The surface we are covering belongs to a GNAT-family acetyltransferase from Selenomonas. It is largely helical, with a methionine, a leucine and tyrosines at its heart and charged side chains around the rim. A 63-residue minibinder lays two helices across it. All structures here are modeled, so every effect on binding is a prediction, not a measurement.

Here is the target: MPKKELIYLRPAEYADAMLLFQWRNDRETRANSLHGEKIVYEDHVRWLKSVLGTEKAKHFYILMVNNMPTGQIRLSIDQETALISYSIDVRFRARGYGRLILQMMEDKLGEENEHLHLVGYVKKENIASRRAFIALKYTEYSENDLLRYEKRIGIAGRPRE

And here is the starting binder: MEELLKKLKAEAEKHPGDEFAQEQVEQLVEVYELLKKAGIKNPDVWEALEYSILQIYEYLKKQ

Predicted complex (target, then binder):
């Protein structure tokens, strides 16, 4: 009897150092990133410890699919603006997981009653990411060679009683 | 560390078709050798590597 797929977000942990290092240095991920330089492992560990040791870890998750770590998503928050950084392992790309990880982060923010202005920057060549943001009803703006996607979570203009 | 990596490699050999685990083990070994050759002393760096090794080992034990 086939088992149901188990898909969830779990908090990123220090043990994820090698997974995250591999994903950040992946050639396709780097080509799609605004900052595509290779990362040295020591610098990566320093960065990861700095993130996990602060409130920045609150919005840093690993996407799990049937016991397989499949990708990551992290929010960099300044006041009410949350800059999205996400990536999907190359073995799992083009299967809808980009849309899924974004949707799951939004759901988690809703469960936590968070009010954020979500922002994602995407290179115009990154068709998969563009489709994911569009499918989730982000508003698209054009900025030179980049696209900016915006969506406000948790505000909905709560009806006044 | 070397003993832990030997155990990881042995466990990974039981799952030769698991491309994820094989790639992770290869990278963990490569990084270990680079850090050792460079004489890195920072305990945070070594701790991160150890935790990642244990993570993949536990993943393999569940297969």
């Amino acid at each position: 009897m086939p088992k149901k797929e188990l898909i969830y977000l779990r908090p990123a942990e220090y043990a994820d150092a090698m997974l995250l290092f591999q994903w950040r240095n992946d050639r396709e991920t780097r080509a799609n990133s605004l900052h595509g330089e290779k990362i040295v492992y020591e610098d990566h560990v320093r960065w990861l410890k700095s993130v996990l040791g602060t409130e920045k870890a609150k919005h840093f998750y690993i996407l799990m699919v049937n016991n397989m770590p499949t990708g990551q998503i992290r929010l960099s928050i300044d006041q009410e603006t949350a800059l999205i950084s996400y990536s999907i392992d190359v073995r799992f790309r083009a299967r809808g997981y980009g849309r899924l990880i974004l949707q799951m982060m939004e759901d988690k923010l809703g469960e936590e009653n968070e009010h954020l202005h979500l922002v994602g920057y995407v290179k115009k060549e990154n068709i998969a990411s563009r489709r994911a943001f569009i499918a989730l009803k982000y508003t698209e703006y054009s900025e030179n060679d980049l696209l900016r996607y915006e969506k406000r979570i948790g505000i909905a203009g709560r009806p006044r009683e | 560390m070397e003993e832990l990596l030997k155990k990881l490699k042995a466990e990974a050999e039981k799952h030769p078709g698991d491309e994820f685990a094989q790639e992770q083990v290869e990278q963990l070994v490569e990084v270990y050798e680079l850090l050792k050759k460079a004489g890195i002393k920072n305990p945070d760096v070594w701790e991160a590597l150890e935790y990642s090794i244990l993570q993949i080992y536990e993943y393999l034990k569940k297969q």

Mutations are always in the binder, and each trial is compared with the incumbent, the best design so far.

We begin with Q55K against the starting design: predicted binding is far weaker. The glutamine, on the binder's third helix, touches target A15 and hydrogen-bonds to D16. Lysine gives up that bond for a salt bridge with target E13, but brings its positive charge near R10, which may cost more than the bridge returns.

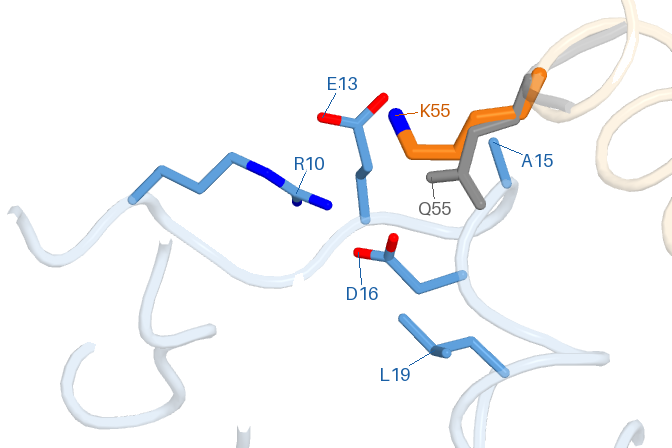
Q55K beside target R10, E13, A15 and D16, with the old side chain gray, the new one orange and target residues blue. Only one of the repeated predictions is pictured each time, with dashes for its possible hydrogen bonds; the description keeps to bonds found in a majority of the models.

S52V appears to impair modeled binding severely. This third-helix serine hydrogen-bonds to the backbone of target A15 and M18. Valine is bulkier and has no hydroxyl, which plausibly explains why the variant cannot be placed reliably on the target.

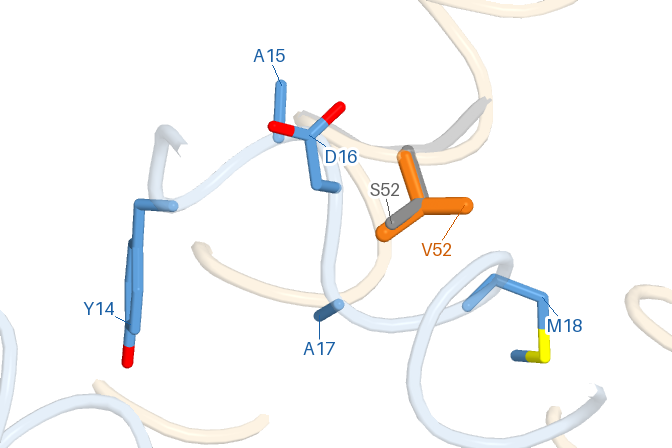
S52V, laid onto the earlier design's pose, near target A15 and M18.

Next we log F20Y with Q55H, and the prediction reads far worse. Binder F20, on the second helix, nestles among target L19, M68, P69 and R91. Tyrosine adds a hydroxyl there, while histidine replaces the amide that bonds to target D16. No dependable pose emerges, and either mutation could be responsible.

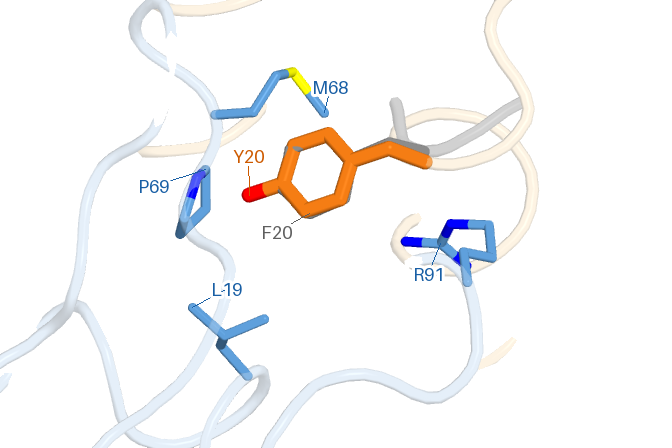
F20Y among target L19, M68, P69 and R91.

Under E23R, predicted binding is heavily impaired. The second-helix glutamate forms a salt bridge with target R91. Arginine puts positive beside positive, so attraction presumably becomes repulsion.

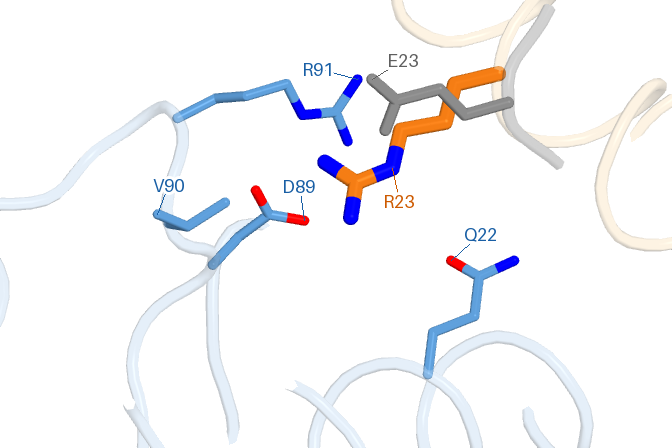
E23R beside target R91.

With Q24M included, the binder is expected to outbind the incumbent. Glutamine at this second-helix position touches target L19 and hydrogen-bonds to Q22. Methionine loses the bond but lies against both M18 and L19, and a flexible, nonpolar chain seems to suit those greasy neighbors better. We carry Q24M forward.

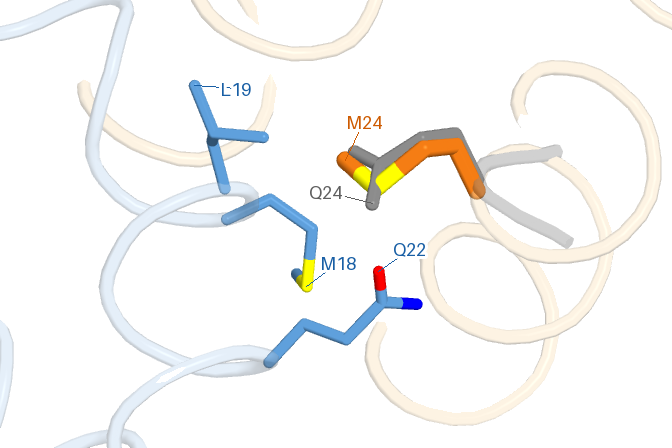
Q24M with target M18, L19 and Q22.

Now F20L against the new incumbent: far weaker in the prediction. Leucine is still hydrophobic, yet the model finds no convincing placement. The patch around target L19, M68, P69 and R91 probably needs the breadth of the flat ring.

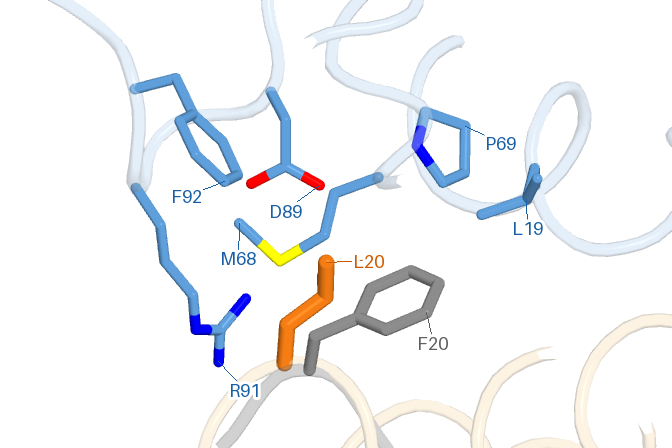
F20L among target L19, M68, P69 and R91.

S52D appears to damage predicted binding badly, and the pose becomes uncertain. Aspartate is polar, but it is larger than serine, charged, and ordinarily unable to donate a hydrogen bond. That seems a poor fit so close to the backbone of target A15 and M18.

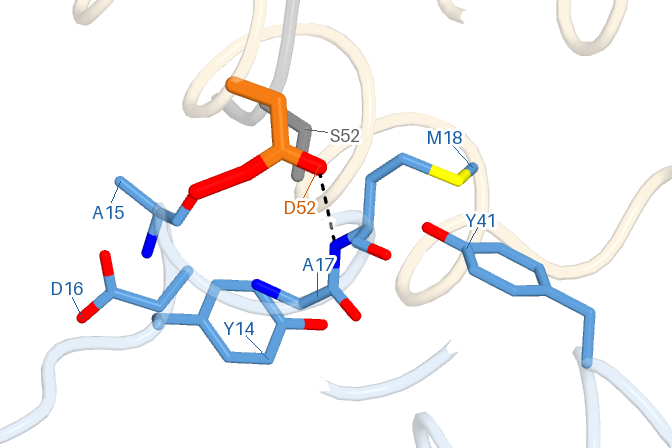
S52D near target A15, D16, A17 and M18.

For V31T with Q55K, the computed verdict is worse. Threonine, on the second helix, keeps valine's contacts with target M18 and Y41. Lysine again reaches target E13 while approaching R10, and binder L49 loses its backbone hydrogen bond to target Y41. Lysine is the likelier culprit given its earlier showing, though this trial cannot separate the two.

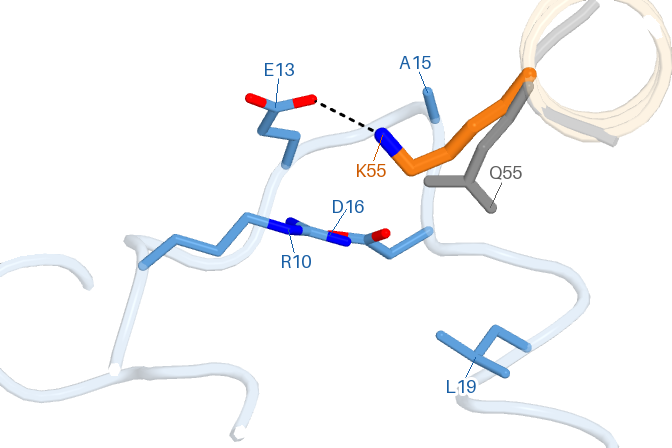
Q55K near target R10, E13 and A15.

Modeled binding under V45Q is greatly impaired. The binder's V45, on its third helix, rests against Y41, E42 and the target's own V45. A longer, polar glutamine probably disrupts that compact fit, although no trustworthy pose is available to show how.

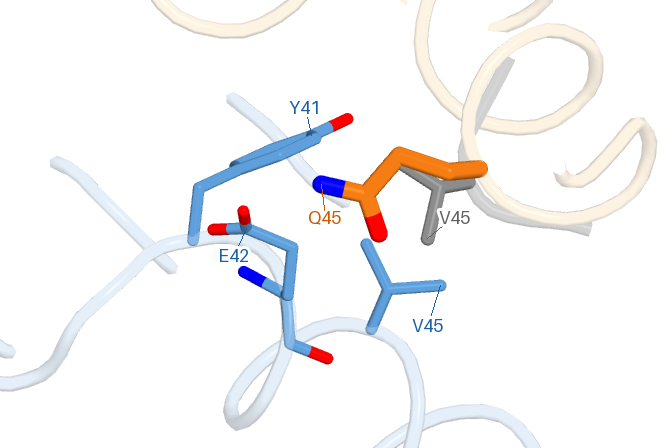
V45Q, laid onto the earlier design's pose, near target Y41, E42 and V45.

Given V31T and A48V together, the binder is predicted to outperform the incumbent. Threonine again preserves the contacts with target M18 and Y41. On the third helix, alanine touches target Y14 and V45, whereas valine touches only V45. Binder D44 also loses its backbone hydrogen bond to target Y14, and binder E47 loses contact with that tyrosine.

Valine may fill the space more snugly, but the contacts do not explain the gain, and neither mutation can claim it alone. Both join Q24M in the incumbent.

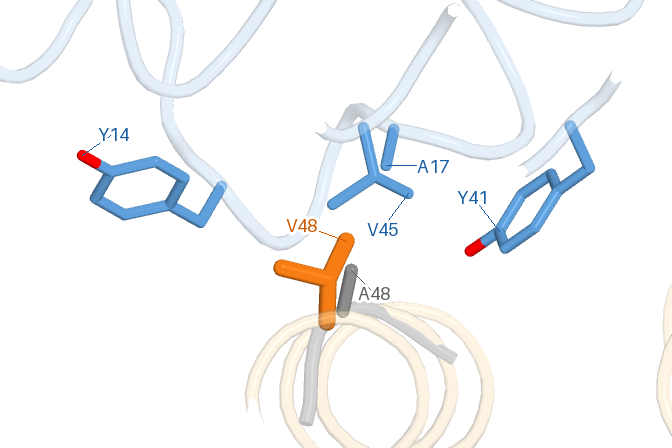
A48V among target Y14, A17, Y41 and V45.

F20L plus E23R, against that incumbent: far weaker predicted binding, with no settled pose. The pair removes the ring beside target M68 and P69 and reverses the charge facing R91. Each mutation has already fared badly alone.

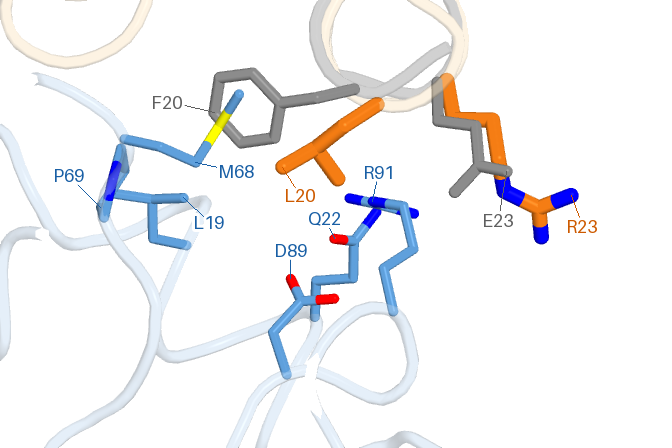
F20L and E23R, laid onto the earlier design's pose, near target L19, M68, P69 and R91.

F20D with E23D appears to weaken modeled binding drastically. One aspartate brings charge to a mostly nonpolar patch, while the other keeps the charge facing target R91 but shortens its reach. The placement is unreliable, and we cannot tell whether E23D alone would be tolerated.

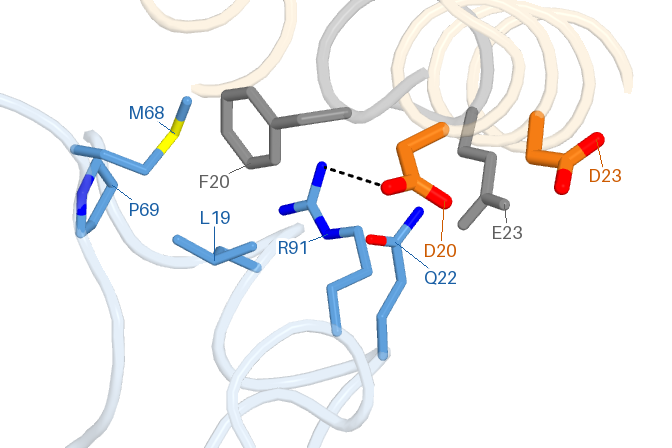
F20D and E23D near target L19, M68, P69 and R91.

We enter S52D with Q55K, and the prediction comes back far worse. Aspartate touches target A15 and M18, with backbone hydrogen bonds to A17 and M18 in place of serine's to A15 and M18. Lysine forms salt bridges with target E13 and D16 but remains near R10, and binder F20 slips away from target L19. New polar contacts evidently need not make a better interface.

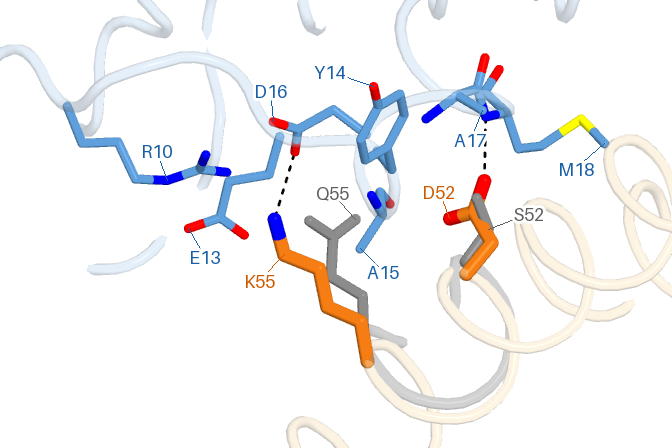
S52D and Q55K near target R10, E13, A15, D16, A17 and M18.

Under M24I and S52D, expected binding is sharply impaired. Isoleucine puts a stiffer, branched chain where methionine meets target M18 and L19, and aspartate again replaces the backbone-binding hydroxyl. The model cannot position this variant with confidence. Since S52D does comparable damage alone, we learn little about isoleucine.

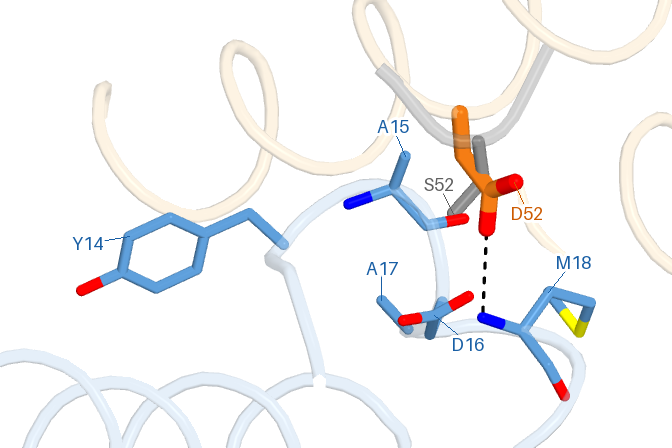
S52D beside target Y14, A15, D16, A17 and M18.

With V48N and Q55E, the binder is predicted to fall far short of the incumbent. Asparagine brings a polar group to the nonpolar contact with target V45, and glutamate puts negative charge where glutamine bonds to target D16. Both are plausible liabilities, but the pose is uncertain and the blame cannot be divided.

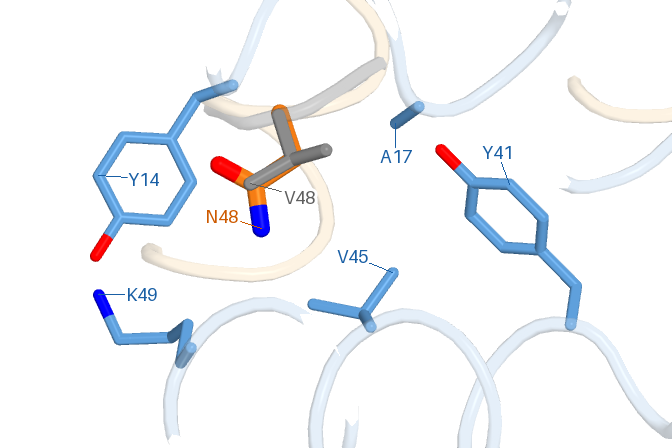
V48N, laid onto the earlier design's pose, near target Y14, Y41 and V45.

Q27V versus the incumbent: weaker, by prediction. The second-helix glutamine lies against target M18, and valine keeps that contact while also touching Q22. The contacts do not account for the loss, though valine's lower preference for helices may contribute.

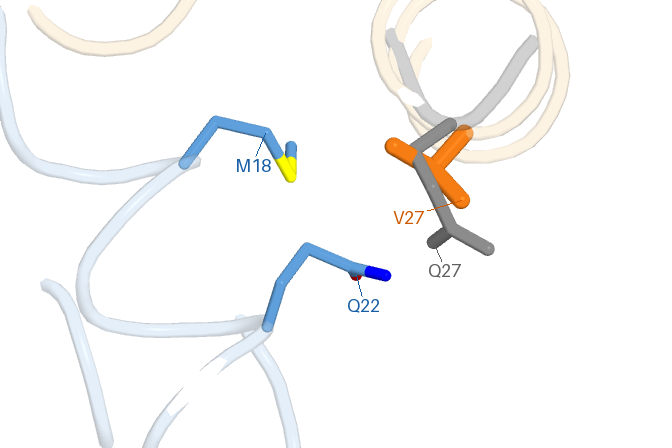
Q27V with target M18 and Q22.

S52D, alone on the present incumbent, appears to impair predicted binding severely. Aspartate touches target A17 and M18 and bonds to the M18 backbone, but the bond to A15 is gone. Binder Q27 gains contact with target Q22, while binder Q55 loses its bond to target D16 and binder Y59 leaves target M68. The larger side chain seems to unsettle the helix well beyond its own position.

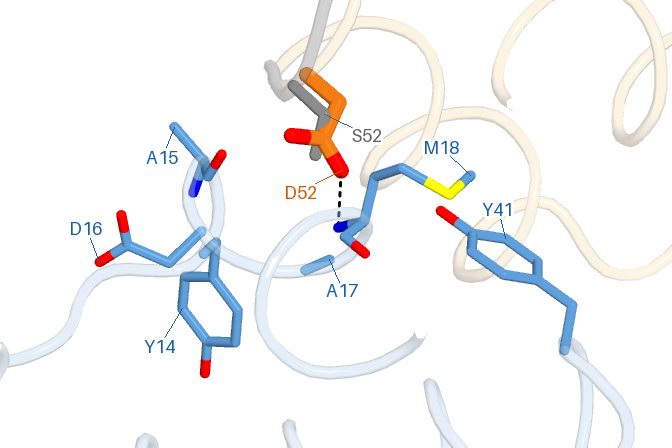
S52D beside target A15, D16, A17 and M18.

The best design overall therefore carries Q24M, V31T and A48V. It is predicted to bind far better than the starting design, and its interface is modeled with confidence.

Its sequence is: MEELLKKLKAEAEKHPGDEFAQEMVEQLVETYELLKKAGIKNPDVWEVLEYSILQIYEYLKKQ

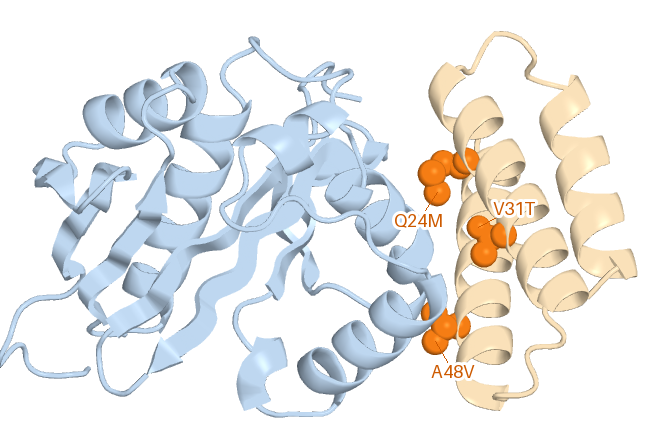
The final complex, with the target pale blue, the binder pale orange and the side chains that differ from the start as orange spheres.

So what does this target want? The predictions favor nonpolar cover for its exposed hydrophobic residues: phenylalanine at binder position 20 against target L19, M68, P69 and R91, methionine at 24 over target M18 and L19, and valine at 45 against target Y41 and V45. Threonine at 31 and valine at 48 are favored as a pair. Binder L28, L35, I40, D44, Y51 and Y59 also make contact, but remain untested.

Among the polar positions, the predictions favor a small serine at 52 for the backbone of target A15 and M18, glutamate at 23 opposite target R91, and neutral glutamine at 55 for target D16. Glutamine is also preferred to valine at 27. They argue against positive charge near target R10 or R91, against trading the ring at 20 for leucine, against glutamine at 45, and against valine or aspartate at 52, even when a mutation brings new contacts with it.